Researcher: The target is a bacterial protein with a uracil-DNA glycosylase-like domain, and the binder is a 94-residue minibinder.

Target sequence: MLYAKVSVLLGHLEISFAMKSYLSLLSEVRACTLCKPHLSLGPRPVLQLHPQAKILIAGQAPGKKVHESGVPFDDASGNRLREWLGVTREVFYDPEQIAILPMGFCFPGSGKSGDLPPRPECAPAWRNQLLQQLGNLEITLVIGQYAQAYHLADAGLSVTERVKSWRTYWPDMVPLPHPSPRNNLWLRRNPWFETEVLPPLRQRISAILAR

Starting binder: DEREEFRREIFEFEREFRREPLREGQKDRLVEIVDRYPGSKFGESLLFRLFNIFRSDDLLELVEAVLRDRSIELSEDQREFLEVLRDIVRELLR

Predicted starting complex, target first:
């Protein structure tokens, strides 16, 4: 069909400025060592990016299992998130549909009761440039306090207050609690999330992906 | 359908690769995935998926190892795809 033409186009065509910018930026981010002195397991940036992505997942930071595998959300939190969105793993990891940009790209290390916060250096270094590559977004899922503080510009609100007010951000942004099993008590205390937020979210995600 | 099959196969490739650092079997795995899709409507998607799977320096090392390995027989289409990929990555890394 178009294999020889696609190969010739890639081999004989100059990559567009937009495509060169995207590939160059992705390559630079994956090679980043900015936080090396602070990272107990060393730098290993974990993200997913393509200019055609229609959905952005604005996450917190890789956990230890994700650091070890290099695959975003390859853990229990990811299982729950995919369940909330109603997507398979195959679709979730298609960068032409779904971008995944944690607030910190590297595992920040462990504290006494959980992972440390995302490194504060990461978003100022990269995030605006990365977001400029995403011109086709239809929805942004804003997971947890750090992503919500960055993306929503909504000072003083808790995660619960933002998620309860989800309709004020709809349809372009949806604040979500973190899908970690450590957040099970929050989910039990806020059953309206599963009955009121998730059904319309799944429907919109399904509609976006069907196009 | 073909899109879901492509997604499934590239996802399985990624799963195998992410378990291990670069090692001997990875050349054969790359050749295997490059055999099926460069001549289809998914060739461009395969290219960009590889950039999402690998760091650029690792991708270049793997592609160059395949192209230099005389024991690996590459079809004309496979060689062309890998040479295009190599050239793009070289430009990105300077």
């Amino acid at each position: 069909m178009l294999y020889a033409k696609v190969s010739v186009l890639l081999g004989h065509l100059e990559i567009s400025f937009a495509m060169k910018s995207y590939l160059s930026l992705l390559s630079e981010v994956r090679a980043c060592t900015l936080c090396k002195p602070h990272l107990s397991l060393g730098p290993r940036p974990v993200l997913q990016l393509h200019p055609q992505a229609k959905i952005l997942i604005a996450g917190q930071a890789p956990g230890k299992k994700v650091h070890e595998s290099g695959v975003p959300f390859d853990d229990a939190s990811g299982n729950r998130l995919r369940e909330w969105l109603g997507v398979t793993r195959e679709v979730f990891y298609d960068p032409e549909q779904i971008a995944i940009l944690p607030m910190g790209f590297c595992f920040p290390g462990s504290g006494k009761s959980g992972d440390l916060p995302p490194r504060p250096e990461c978003a100022p270094a990269w995030r605006n440039q990365l977001l400029q590559q995403l011109g086709n977004l239809e929805i942004t899922l804003v997971i947890g306090q750090y992503a919500q503080a960055y993306h929503l510009a909504d000072a003083g609100l808790s995660v619960t207050e933002r998620v309860k007010s989800w309709r004020t951000y709809w349809p372009d942004m949806v604040p979500l609690p973190h899908p970690s099993p450590r957040n099970n008590l929050w989910l039990r205390r806020n059953p309206w999330f599963e009955t009121e937020v998730l059904p319309p979210l799944r429907q919109r995600i399904s509609a976006i992906l069907a196009r | 359908d073909e899109r879901e099959e492509f997604r499934r196969e590239i996802f399985e490739f990624e799963r195998e690769f992410r378990r291990e650092p670069l090692r001997e079997g990875q050349k054969d795995r790359l050749v295997e995935i490059v055999d099926r899709y460069p001549g289809s409507k998914f060739g461009e998607s395969l290219l960009f998926r590889l950039f999402n799977i690998f760091r650029s320096d690792d991708l270049l090392e793997l592609v160059e190892a395949v192209l230099r390995d005389r024991s690996i027989e590459l079809s004309e289409d496979q060689r062309e795809f890998l040479e295009v990929l190599r050239d793009i990555v070289r430009e990105l890394l300077r």

Where do they meet?

Modeller: The site includes the target's helical Met19, Tyr22, Leu23 and Arg30, plus a loop carrying Asp94, Pro95 and Glu96. Binder helices 1, 3 and 5 supply most contacts. All structures and binding effects here are computed, not measured.

Researcher: How would Pro38→Val in the binder change the interaction?

Modeller: It would greatly weaken it, by prediction. This loop proline has no stable target contact, yet the variant cannot be placed reliably. The contacts don't explain why.

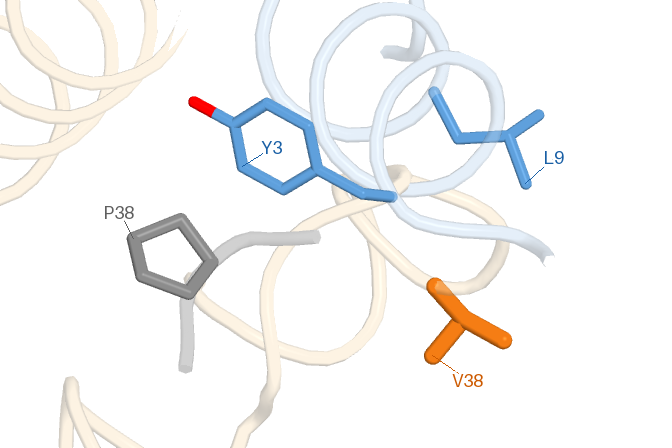
Pro38→Val overlaid on the earlier pose near target Tyr3 and Leu9, with the old side chain gray, the new orange and target residues blue. Dashes in these pictures mark polar contacts in a single prediction; only those that persist from model to model count as bonds in the text.

Researcher: Will the target be bound less tightly after Arg7→Asn?

Modeller: No, more tightly in the model, making this the running best. In helix 1, a salt bridge to target Asp94 becomes a hydrogen bond, with packing against target Glu90 and Asp94. The binder shifts, and its Arg3 pairs with target Asp94 and Glu96. The shorter side chain may make room for that.

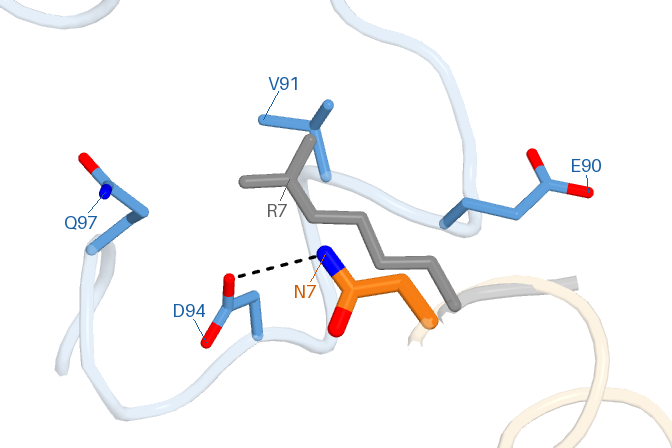
Arg7→Asn beside target Glu90, Val91, Asp94 and Gln97.

Researcher: Does the Arg55→Asp variant bind less well than the running best?

Modeller: Yes, it is predicted to bind less well. The loop arginine hydrogen-bonds to the backbone of target Arg30, while aspartate only grazes that residue and the pose moves. Aspartate probably lacks the necessary reach and donor groups.

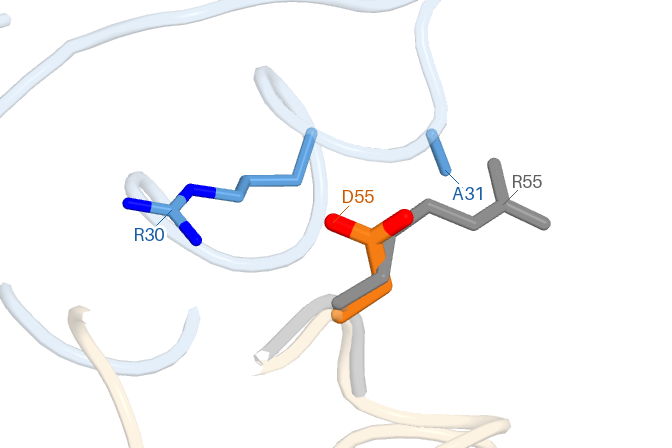
Arg55→Asp near target Arg30 and Ala31.

Researcher: Is Arg3→Lys + Arg8→Val + Arg49→Lys + Arg55→Lys harmful or helpful to the complex?

Modeller: Harmful, as modelled. Binder Lys49 preserves the contacts with target Tyr93 and Pro95, and binder Val8 rests against target Glu90. But position 3 loses target Glu96, and positions 7 and 55 lose their hydrogen bonds. Keeping the positive charges apparently isn't enough, though no single mutation can be blamed.

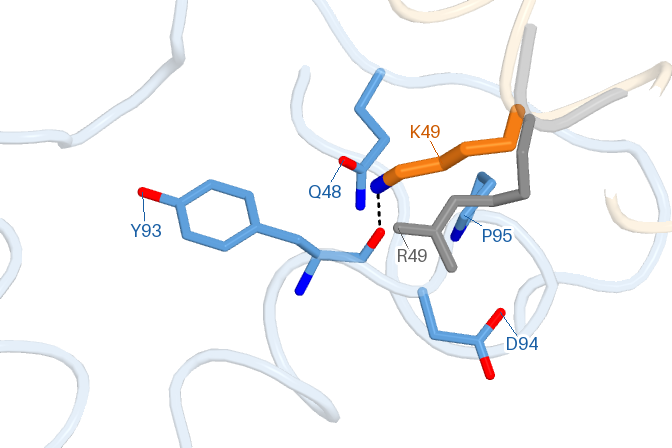
Arg49→Lys among target Gln48, Tyr93, Asp94 and Pro95.

Researcher: How does Leu93→Asn alter the interaction?

Modeller: The predicted interaction is sharply diminished. This helix 5 leucine merely brushes target Ser27, and losing that hardly explains the drop. Asparagine may destabilize the binder's helix.

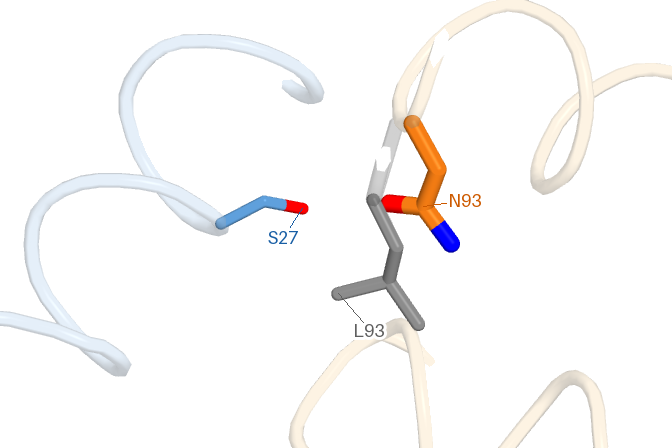
Leu93→Asn near target Ser27.

Researcher: Relative to the running best, is Pro38→Lys + Phe48→Tyr a tighter or looser binder?

Modeller: Tighter, by prediction, and both mutations carry forward. In helix 3, tyrosine keeps phenylalanine's packing against target Met19, Tyr22, Leu23 and His50. Binder Lys38 makes no lasting contact, so proline evidently isn't essential there. Binder Arg19 replaces its neighbour Arg18 against target Val71, and binder Leu47 meets target Leu13. Neither mutation can take sole credit.

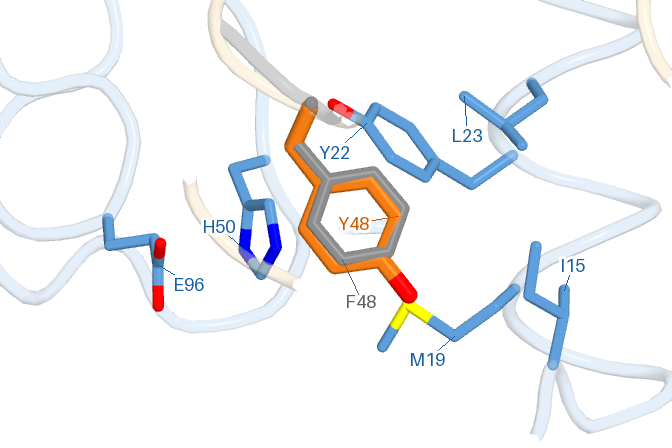
Phe48→Tyr among target Met19, Tyr22, Leu23 and His50.

Researcher: What would Phe54→Val + Ile88→Tyr do to the interaction?

Modeller: It is expected to weaken it greatly. In helix 5, position 88 leaves target Ile15 for Val6 and Leu23. The binder moves, and its loop positions 54 and 55 lose hydrogen bonds to target Arg30. The bulkier tyrosine may push it out of register.

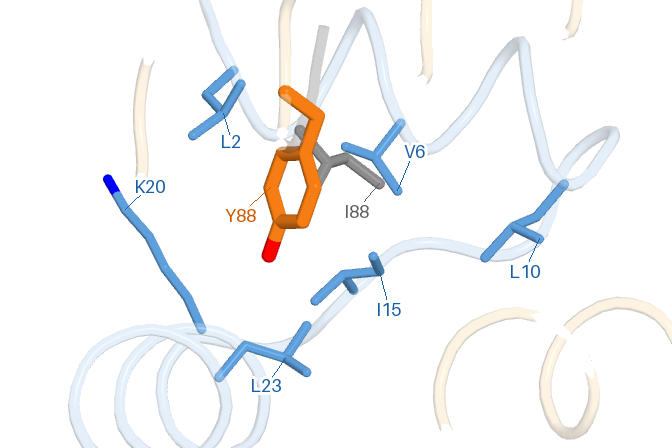
Ile88→Tyr near target Val6, Ile15 and Leu23.

Researcher: Will binding be less tight after Arg19→Leu + Asn52→Glu + Phe54→Tyr + Leu92→Tyr?

Modeller: Yes, far less tight in the model. In helix 3, Glu52 gains a salt bridge to target Arg30 but gives up asparagine's hydrogen bonds to target Tyr22 and the Leu49 backbone. Binder positions 19 and 54 disengage as the pose changes, while position 92 trades packing against target Leu23 and Ser24 for a hydrogen bond to target Tyr3. The new bonds seem poor compensation.

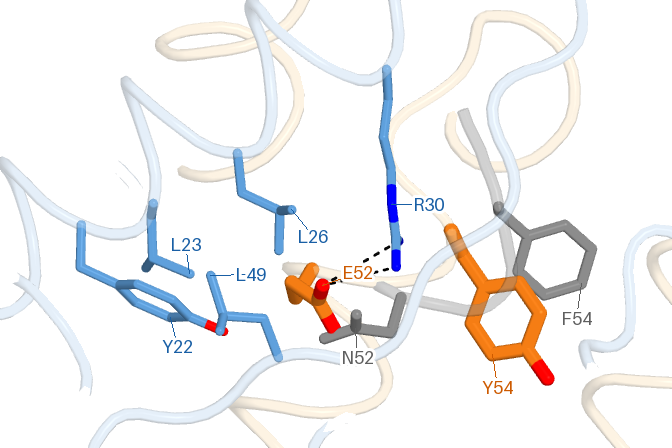
Asn52→Glu + Phe54→Tyr near target Tyr22, Arg30 and Leu49, with the old binder overlaid on the new pose.

Researcher: Does the Tyr48→Trp + Arg55→Glu variant bind less well than the running best?

Modeller: Yes, much less well, by prediction. Tryptophan retains the packing, reaches target Ile15 and hydrogen-bonds to target His50. Glutamate, like aspartate earlier, loses the bond to target Arg30's backbone, and binder Arg19 leaves target Val71. Either mutation could be responsible.

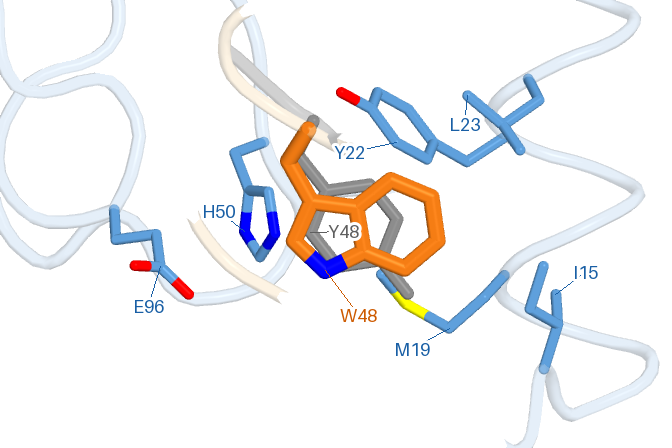
Tyr48→Trp among target Ile15, Met19, Tyr22, Leu23 and His50.

Researcher: Is Asn7→Arg + Gly43→Leu + Tyr48→Leu + Asn52→Tyr harmful or helpful?

Modeller: Very harmful to the computed complex. Binder Arg7 regains its salt bridge to target Asp94, but binder Arg3 loses its own, and Leu43 finds no steady partner. In the shifted pose, position 48 keeps only target Met19, and position 52 loses its bonds to target Tyr22 and Leu49. Helix 3 probably fits less snugly.

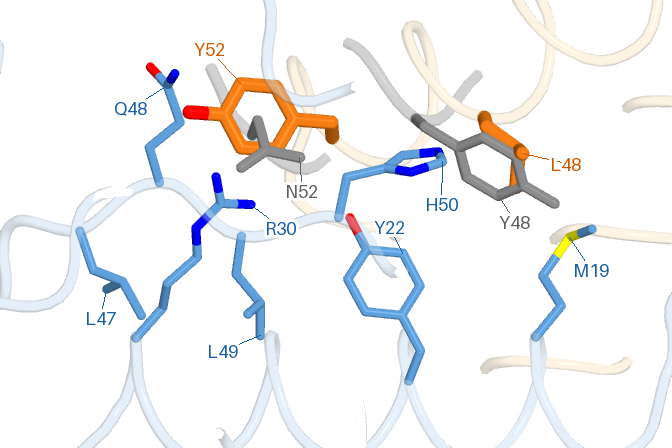
Tyr48→Leu + Asn52→Tyr near target Met19, Tyr22, Arg30 and Gln48.

Researcher: How does Arg3→Asp + Glu44→Arg + Phe51→Arg + Arg55→Asn alter the interaction?

Modeller: It is greatly diminished in the prediction, with no reliable placement. The original residues contact target Asp94 and Glu96, Leu13, Leu23, and Arg30, respectively. An acid facing acids and a charge facing hydrophobic Leu23 are plausible liabilities.

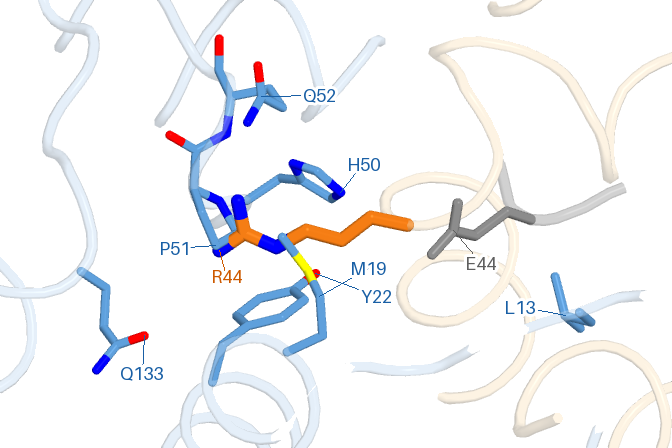
Glu44→Arg overlaid on the earlier pose near target Leu13, Met19, Tyr22 and His50.

Researcher: Is Asn7→Lys + Glu44→Met + Ile53→Ser + Ile88→Val tighter or looser than the running best?

Modeller: Predicted to be far looser. Binder Asn7, Glu44 and Ile88 engage target Asp94, Leu13 and Ile15, respectively, but the variant's position is too uncertain to assign new contacts. Binder Ile53 hardly meets the target, so serine there might instead disturb the fold.

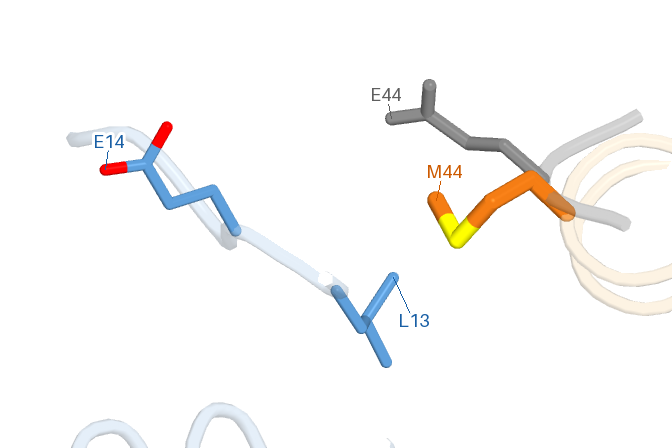
Glu44→Met near target Leu13 and Glu14.

Researcher: How would Leu92→Phe change the interaction?

Modeller: It would weaken it substantially, according to the model. This helix 5 position keeps target Leu23 and Ser24, adding packing with target Leu2 and a backbone hydrogen bond to target Ser27. However, binder Arg19 loses target Val71. The larger ring may be awkward to accommodate, though its own contacts don't explain the result.

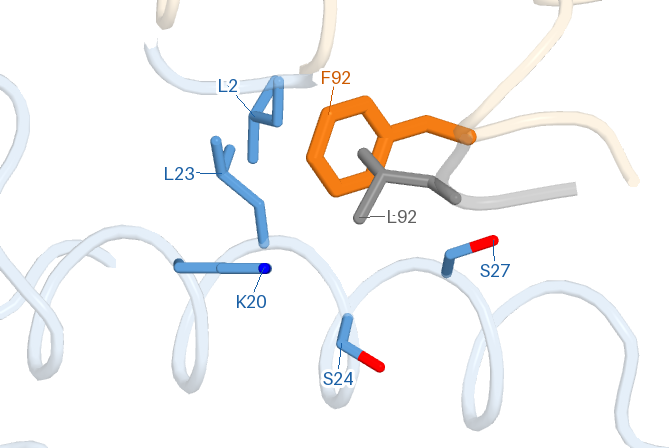
Leu92→Phe beside target Leu2, Leu23, Ser24 and Ser27.

Researcher: Will the target be held less tightly after Tyr48→Trp + Ile53→Arg?

Modeller: Yes, much less tightly, by prediction. Tryptophan again bonds to target His50 but now loses target Tyr22. Position 53 goes from grazing target Arg30 to hydrogen-bonding with target Gln48, while binder Arg19 and Leu47 lose packing. Both tryptophan variants fare badly, although neither isolates that mutation.

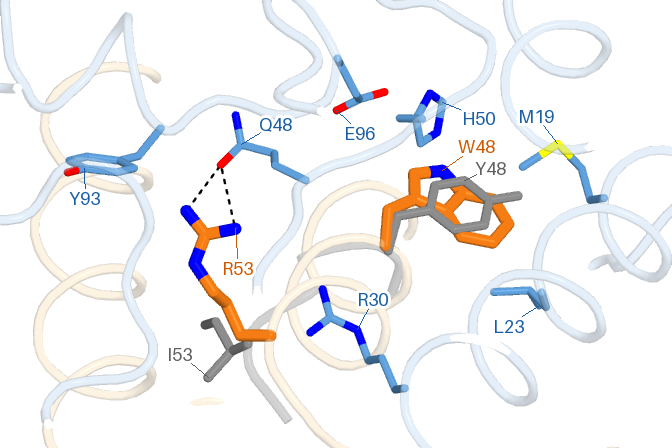
Tyr48→Trp + Ile53→Arg near target Met19, Leu23, Arg30, Gln48 and His50.

Researcher: Does Gly43→Ser + Glu80→Trp + Val84→Ala + Leu92→Val bind less well than the running best?

Modeller: No, it is predicted to bind better, and all four mutations are kept. In helix 5, Trp80 lies against target His12, where glutamate has no lasting contact. Binder Ser43 and Ala84 only skim target Leu13, while binder Val92 keeps target Leu23 but releases Ser24. Binder Ile88 gains target Leu13 as binder Glu44 loses it. Smaller side chains may let helix 5 settle, but the contributions cannot be separated.

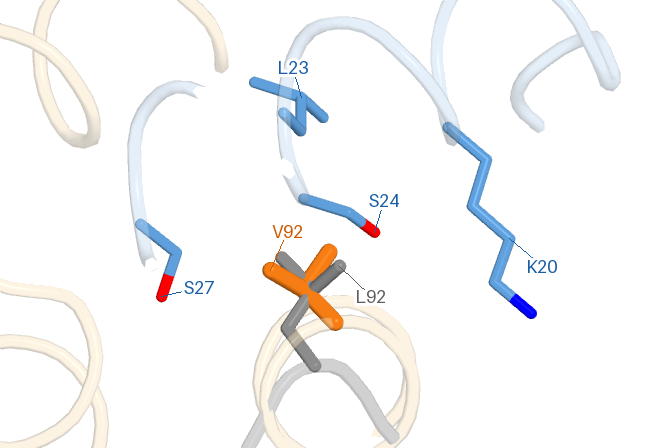
Leu92→Val beside target Lys20, Leu23, Ser24 and Ser27.

Researcher: Which design is best overall?

Modeller: That variant, which is predicted to bind far better than the start, with a confidently modelled interface. It carries Arg7→Asn + Pro38→Lys + Gly43→Ser + Phe48→Tyr + Glu80→Trp + Val84→Ala + Leu92→Val.

Final binder: DEREEFNREIFEFEREFRREPLREGQKDRLVEIVDRYKGSKFSESLLYRLFNIFRSDDLLELVEAVLRDRSIELSEDQRWFLEALRDIVREVLR

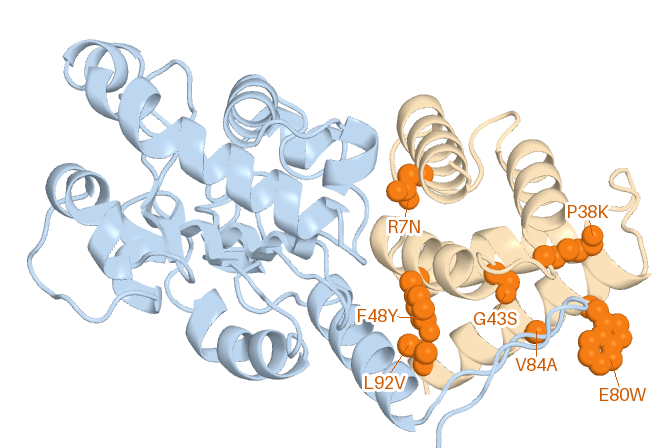
The final complex, with the target pale blue, the binder pale orange and side chains that differ from the start as orange spheres.

Researcher: What does this target want from a binder?

Modeller: The predictions favor a helix 3 with tyrosine or phenylalanine at 48 against target Met19, Tyr22 and His50, phenylalanine at 51 against target Leu23, and asparagine at 52 bonding to target Tyr22 and the Leu49 backbone. Near the target's acidic loop, they favor asparagine at 7 with arginine at 3. Along helix 5, they favor tryptophan at 80, isoleucine at 88 against target Leu13 and Ile15, and valine or leucine at 92.

They disfavor aromatic rings at 92, valine at 38, asparagine at 93 and replacing binder Arg55, although its hydrogen bond is not among the final design's main contacts. Many of these preferences come from combined mutations and remain tentative. Above all, avoid adding a local contact at the expense of the fit elsewhere.